# Nanobody replacements against a methionine sulfoxide reductase

The target is peptide-methionine (S)-S-oxide reductase from Bacillales.

Target sequence: MEKAIFGASEFFSQEAFVTGFRGIENVRRGQLKGTNIEIVEIWFDPWKVSYEEVVNLFFDLHDPTATKGQTIKNQSFIFFTDHIQLTKAKQKKKELKHLVKNEVITDIIPVERYIDRLKESRLIS

Starting nanobody, numbered sequentially: EVQLVESGGGLVQPGGSLTLSCAASGSTSGIRITAWYRQAPGKKRELVAGILKSGLTAYMDSVKGRFTISRDNAKNSVYLQMNSLRAEDTAVYYCAAKEIRGGGDGGNKVYWGQGTLVTVSS

The predicted pose of the binder on its target:
């Protein structure tokens, strides 16, 4: 099993899309304290679904963009657990930037930087 | 704006099959998710199946192996093939399309069809 961790200010994580996808075994949800950011922890079988496909799911379930020159109101986070996830997340973000007209604002952050806050946000699952 | 029109509902015997269609029109390029929901009398509306723009699909447990969602991009249409129908599948089926707007100028938007009735009865 591999774990993927995301955050977004608007997120359709309550839909069965997350729990119903082939290879997704468990989903834990929380809210980052002091914010409207929903945190989602997705456990998946990498032999059935790739990390890249899980990142695509994340991009399909919220708005990862902002209009250039305007105050950014959406928040979008990928919390990577290792260098392989970092490399893949950067590539998927780059691919998305070529597909949309607006700026892709997703921040790609090491999970270690936020681990205590992420544990608190996972109390609701 | 997106308009959704469902069709294909009807009366069918247990064990029978139906194909539901959801035709989308209007500004559909921002649609990321198309899904079928159903609502039986006295029950909450529940997600039945969905398809993402990427082609990934999801199903509720009670319909896995019996229902198949598919998409024809040339026709802007999503289909729900329903096989081995049971009395508990009786409901009004709704198509929903979820738009992800770029630029942070509004939240996600959900468009609904008006529904098509499926009755499974002897």
């Amino acid at each position: 099993m591999e774990k993927a961790i995301f955050g977004a200010s608007e997120f359709f994580s309550q839909e069965a899309f997350v729990t119903g996808f082939r290879g997704i075994e468990n989903v834990r949800r929380g809210q980052l304290k002091g914010t409207n950011i929903e945190i989602v922890e997705i456990w998946f079988d990498p032999w059935k679904v790739s990390y890249e496909e899980v990142v695509n799911l994340f991009f399909d379930l919220h708005d990862p963009t902002a209009t250039k020159g305007q105050t950014i109101k959406n928040q979008s986070f990928i919390f990577f657990t290792d260098h392989i996830q970092l490399t893949k997340a950067k590539q998927k973000k780059k691919e998305l930037k070529h597909l949309v007209k607006n700026e892709v604002i997703t921040d790609i952050i090491p999970v270690e930087r936020y681990i205590d806050r992420l544990k608190e946000s996972r109390l609701i699952s | 704006e997106v308009q959704l029109v469902e069709s294909g509902g009807g009366l069918v015997q247990p064990g029978g099959s139906l194909t539901l269609s959801c035709a989308a029109s209007g500004s559909t390029s921002g649609i990321r998710i198309t899904a079928w929901y159903r609502q039986a009398p006295g029950k909450k509306r529940e997600l039945v199946a969905g398809i993402l723009k990427s082609g990934l699909t999801a199903y509720m447990d009670s319909v896995k192996g019996r229902f198949t969602i598919s998409r024809d991009n040339a026709k802007n249409s999503v289909y729900l093939q329903m096989n081995s129908l049971r009395a508990e599948d009786t409901a009004v089926y709704y198509c929903a399309a979820k738009e992800i707007r770029g630029g942070g100028d509004g939240g996600n938007k959900v468009y609904w069809g008006q529904g098509t009735l499926v009755t499974v009865s002897s």

All structures and binding effects here are computed, and none has been checked by experiment.

## CDR2 and CDR3 at the target's aromatic residues

Round 1 tries p.Tyr59Ser/p.Gly107Arg. The starting nanobody has no reliable pose, so neither old residue has assignable contacts. The variant ranks about the same, and the start remains the baseline. Binder Ser59 grazes target Gly20 and binder Arg107 finds no steady partner, suggesting that neither adds much.

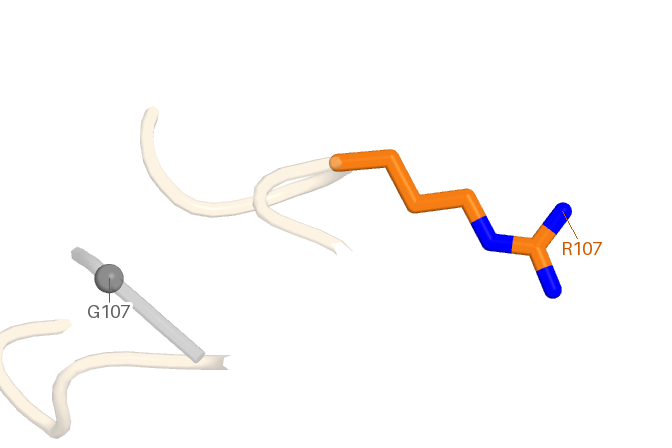
p.Gly107Arg, with the old binder laid onto the new pose: old side chain gray, new orange, and no target residue (otherwise blue) near enough to draw. Dashes in these pictures mark polar contacts in a single prediction; the text goes by what most predictions agree on, which may be fewer bonds.

Round 2 applies p.Leu56Ala/p.Lys98Phe to the same unplaced start. The result is a better predicted binder and becomes the baseline. Binder Ala56 rests against target Phe21, and binder Phe98 against target Phe12. Both contacts plausibly bury aromatic surface, though their contributions cannot be separated.

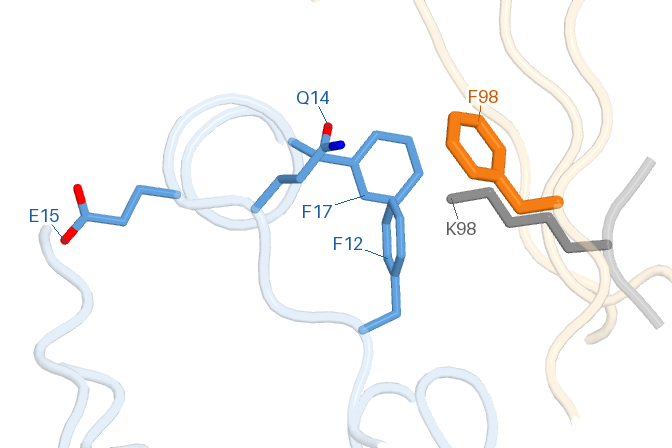
p.Lys98Phe with target Phe12, Gln14, Glu15 and Phe17.

Round 3 tests p.Gly50Arg/p.Leu52Ile. Binder Gly50 just reaches target Phe17, while Leu52 lies against target Phe17, Phe21 and Asp60. The design ranks far lower. No dependable pose remains; arginine may be too large for the space, or isoleucine's branching near the backbone may spoil the fit.

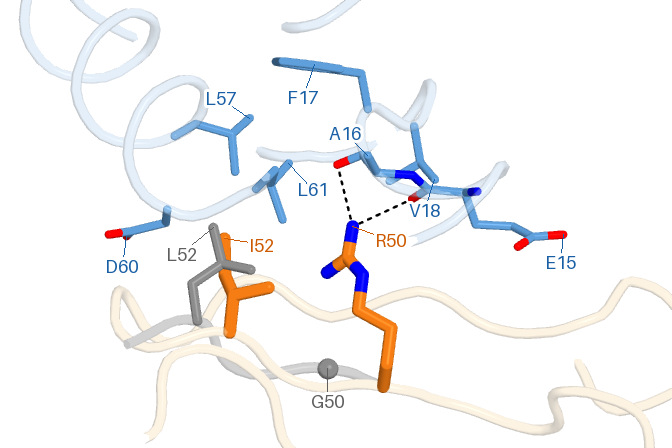
p.Gly50Arg/p.Leu52Ile with target residues including Phe17, Leu57 and Asp60.

Round 4, p.Leu52Arg/p.Ala58Tyr, changes the same leucine along with binder Ala58, which sits against target Gly20 and Phe21. This is a much poorer predicted binder. Its placement is uncertain, but charge beside aromatic rings and bulk at a close approach are both plausible causes.

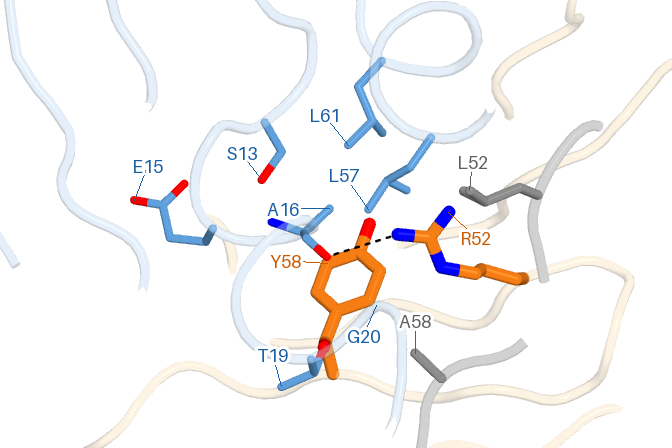
p.Leu52Arg/p.Ala58Tyr with target residues including Ala16, Gly20 and Leu57.

Round 5 introduces p.Gly50Tyr/p.Ile100Ala. Binder Gly50 borders target Phe17, and Ile100 contacts target Leu61 and His62. The modelled interface deteriorates sharply, leaving no trustworthy pose. As in round 3, position 50 may lack room for a large side chain, although trimming Ile100 could also cost nonpolar contact.

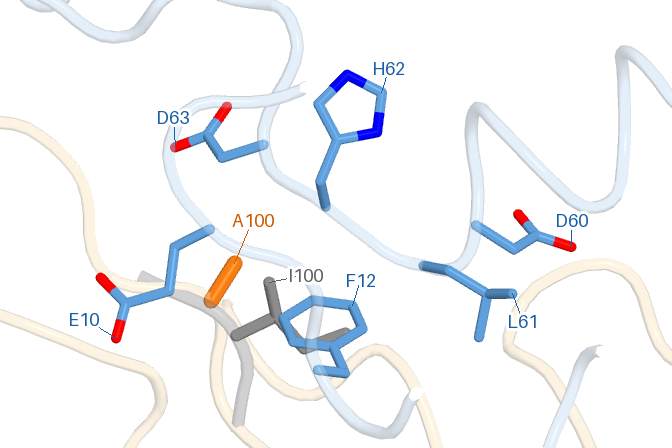
p.Ile100Ala with target residues including Phe12, Leu61 and His62.

Round 6 makes p.Lys53Gly/p.Tyr59Glu. Binder Lys53 has no consistent partner, while Tyr59 hydrogen-bonds to target Gly20, backbone to backbone. The variant ranks lower and cannot be placed reliably. Glycine may loosen CDR2, or glutamate may suit this rather acidic site poorly.

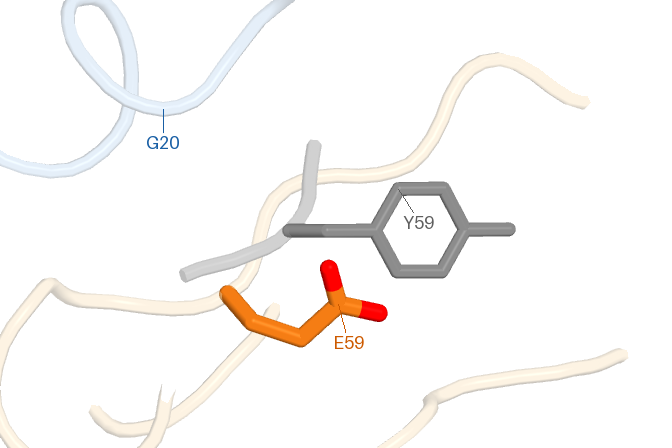
p.Tyr59Glu with target Gly20.

Round 7 tries p.Ile100Lys/p.Gly102Asn. Binder Ile100 leans on target Leu61 and His62, and Gly102 skims target Glu10, Asp63, Gln70 and Asn74. The outcome is a poorer predicted binder, so the round 2 design remains the baseline. Without a settled pose the cause is unclear, though this and round 5 both fit a preference for hydrophobic bulk at binder position 100.

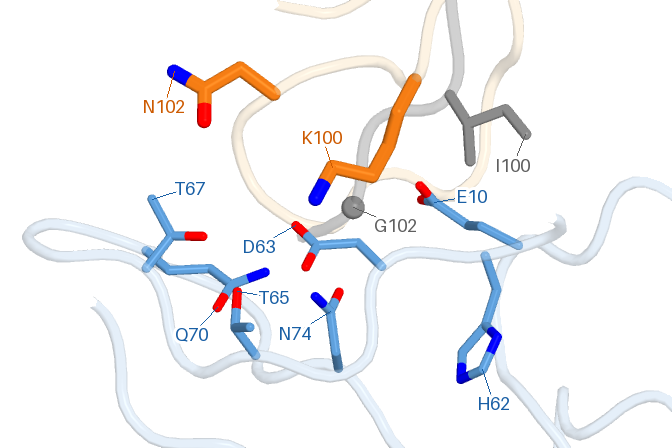
p.Ile100Lys/p.Gly102Asn laid onto the earlier design's pose, with target residues including His62 and Asp63.

## CDR2 beside target Gly20 and Phe21

Round 8 tests p.Ala56Arg/p.Ala58Ser. Both binder alanines touch target Phe21, and Ala58 also meets target Gly20. The modelled interface improves, and both replacements carry forward. Binder Arg56 forms a salt bridge with target Asp60. Ser58 hydrogen-bonds to the backbone of target Phe17 while fitting against that residue, Gly20 and Phe21. Binder framework residue Leu47 also gains contact with target Ala16. Serine seems small enough to add a polar bond without crowding, but arginine may share the credit.

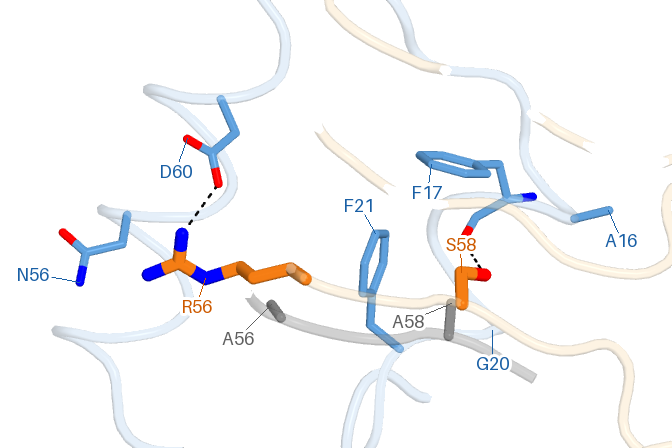
p.Ala56Arg/p.Ala58Ser with target residues including Phe17, Gly20, Phe21 and Asp60.

## CDR3 along the target's loops

Round 9 introduces p.Gly103Ile/p.Asp105Ile. The backbone of binder Gly103 hydrogen-bonds to target Asn74. That of Asp105 bonds to target Glu10, leaving like charges close together. The variant ranks higher and becomes the baseline. Binder Ile103 nestles among target Pro64, Ile72, Gln75 and Ile105, and shares a backbone hydrogen bond with target Thr65. The binder's own Ile105 has no steady contact. Binder Ile100 gains target Asp63 but leaves Phe12, and binder Arg56 loses its salt bridge. New hydrophobic burial, relief of repulsion, or both probably outweigh these losses.

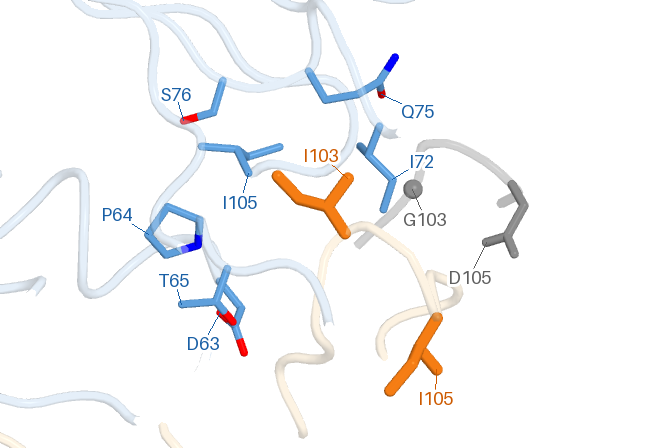
p.Gly103Ile/p.Asp105Ile with target residues including Pro64, Ile72, Gln75 and Ile105.

Round 10 makes p.Gly102Lys/p.Gly107Lys. Through their backbones, these binder glycines hydrogen-bond to target Asp63 and Glu10, respectively. The design is a better predicted binder, and both lysines are kept. Lys102 lies along target Asp63, forms a salt bridge with it and hydrogen-bonds to target Thr65, whereas Lys107 only brushes Glu10. Binder Asn108 now rests on that glutamate, and binder Ile103 loses its bond to Thr65. Positive charge likely complements these acidic loops, with Lys102 the more evident, though not isolated, contributor.

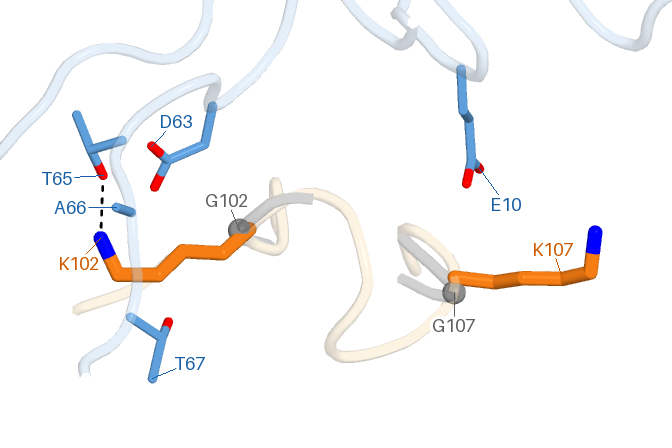
p.Gly102Lys/p.Gly107Lys with target residues including Glu10, Asp63 and Thr65.

## Contacts around target Phe17 and Asp63

Round 11 tries p.Ser58Tyr/p.Arg101Lys. Binder Ser58 bonds to the target's Phe17 backbone and touches its Gly20 and Phe21, while Arg101 scarcely reaches target Asp63. The modelled interface deteriorates greatly. Tyr58 retains only Phe21, and Lys101 stays marginal. Although binder Ile100 regains target Phe12, binder Arg32, Ile33 and Tyr37 lose their links to target His62, Phe17 and Gln14, respectively. The bulky ring may wedge the surfaces apart, consistent with round 4.

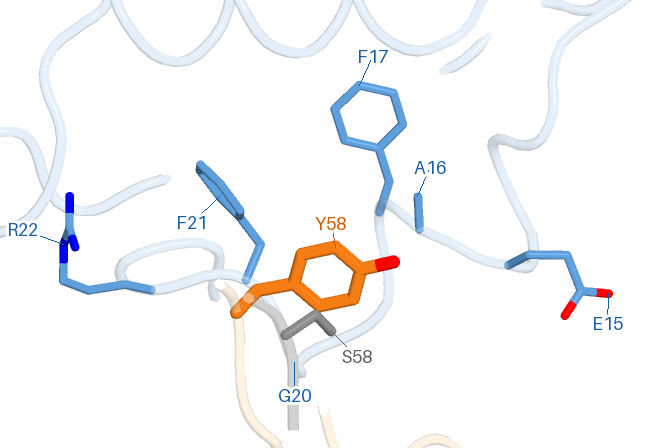
p.Ser58Tyr with target residues including Phe17, Gly20 and Phe21.

Round 12, p.Ser58Gly/p.Phe98His, replaces the same serine and the binder ring that covers target Phe12. The variant ranks lower. Gly58 makes only glancing contact with target Phe17 and Phe21, while His98 still meets Phe12. Binder Ile33, Tyr37 and Leu47 lose their respective contacts with target Phe17, Gln14 and Ala16. The missing hydroxyl, the more polar ring, or both may be responsible.

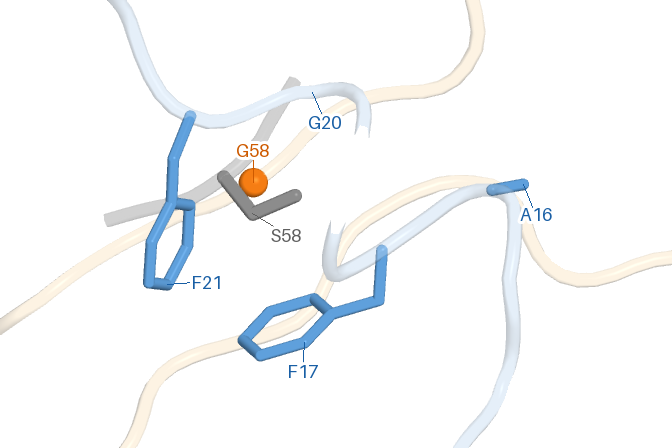
p.Ser58Gly with target Ala16, Phe17, Gly20 and Phe21.

Round 13 tests p.Lys102Asn/p.Asn108Arg. Binder Lys102 pairs with target Asp63 and bonds to Thr65; Asn108 touches target Glu10 and bonds to it through the binder backbone. This gives a poorer predicted binder. Asn102 contacts target Asp63 and Thr65 and hydrogen-bonds to Asp63 and Thr67, but the salt bridge is gone. Arg108 keeps the Glu10 bond and adds another to the target's Phe11 backbone. Binder Arg32 and Arg56 lose their hydrogen bonds to the target backbone. The new bonds apparently do not repay these losses.

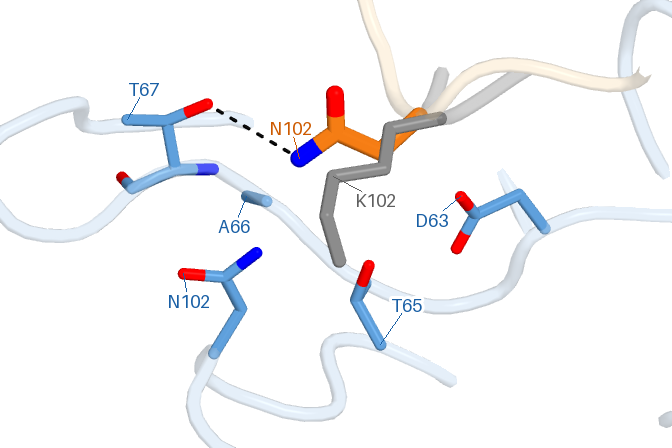
p.Lys102Asn with target residues including Asp63, Thr65 and Thr67.

Round 14 introduces p.Leu52Tyr/p.Arg56His. Binder Leu52 sits among target Phe17, Phe21 and Asp60, while Arg56 touches target Phe21 and bonds to the target's Glu53 backbone. The design ranks much lower, with no credible pose. Tyrosine may overfill the leucine's space, and histidine lacks arginine's reach and dependable charge.

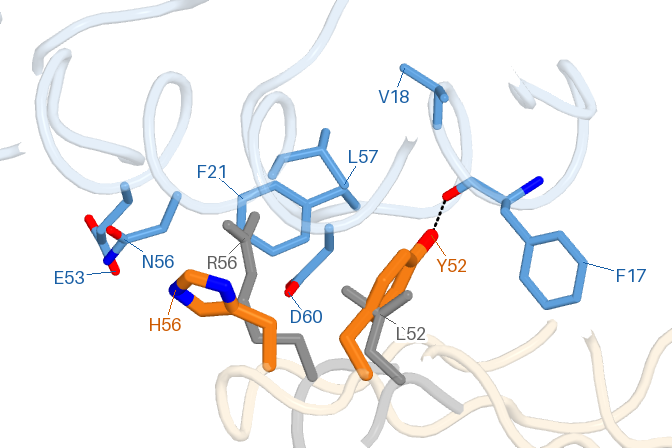
p.Leu52Tyr/p.Arg56His with target residues including Phe17, Phe21, Glu53 and Asp60.

Round 15 makes p.Arg32Asn/p.Leu52Met. Arg32, in the binder's CDR1, bonds to the backbones of target Phe59 and His62 and forms a salt bridge with target Asp63; Leu52 sits as before. The modelled interface deteriorates markedly. Asn32 has no stable partner, whereas Met52 keeps leucine's contacts and adds target Leu57. Binder Ile100 gains target Leu61, but binder Arg56, Tyr59 and Lys102 lose hydrogen bonds. Removing the arginine is the likelier cause, although methionine could also shift CDR2.

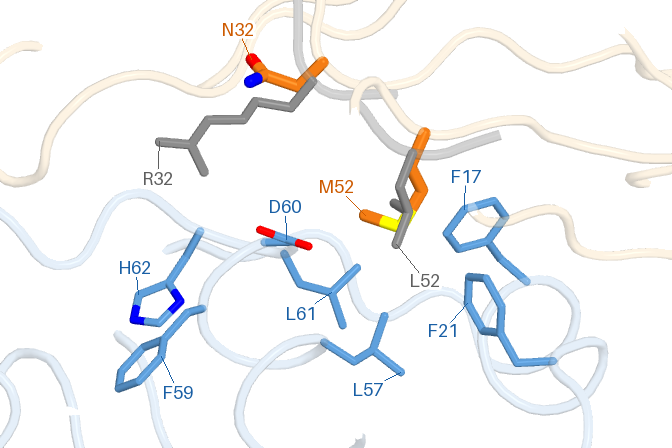
p.Arg32Asn/p.Leu52Met with target residues including Phe17, Leu57, Phe59 and His62.

## The whole interface

The round 10 design is the best overall, ranking far higher than the start and having a confidently predicted interface. It carries p.Leu56Arg/p.Ala58Ser/p.Lys98Phe/p.Gly102Lys/p.Gly103Ile/p.Asp105Ile/p.Gly107Lys.

Final sequence: EVQLVESGGGLVQPGGSLTLSCAASGSTSGIRITAWYRQAPGKKRELVAGILKSGRTSYMDSVKGRFTISRDNAKNSVYLQMNSLRAEDTAVYYCAAFEIRKIGIGKNKVYWGQGTLVTVSS

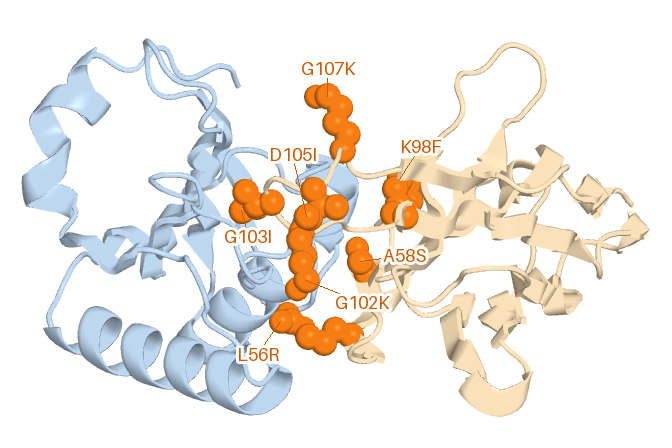
The final complex, with the target pale blue, the binder pale orange and side chains that differ from the start as orange spheres.

Because replacements come in pairs, preferences at single positions are inferences. The predictions favor hydrophobic binder side chains over the target's nonpolar patches: Leu52 on Phe17 and Phe21, Phe98 on Phe12, and Ile103 near Pro64 and Ile72, supported by binder Ile33, Leu47 and Ile100. Around target Asp63 they favor long, positively charged side chains, as in binder Arg32 and Lys102. In CDR2, Arg56 supplies reach to the target backbone, and position 58 appears to suit a small hydrogen-bonding residue such as serine.

The predictions argue against bulk at binder positions 50 and 58, exchanging Leu52 even for similar residues, shrinking or charging Ile100, and removing the positive charges that face target Asp63.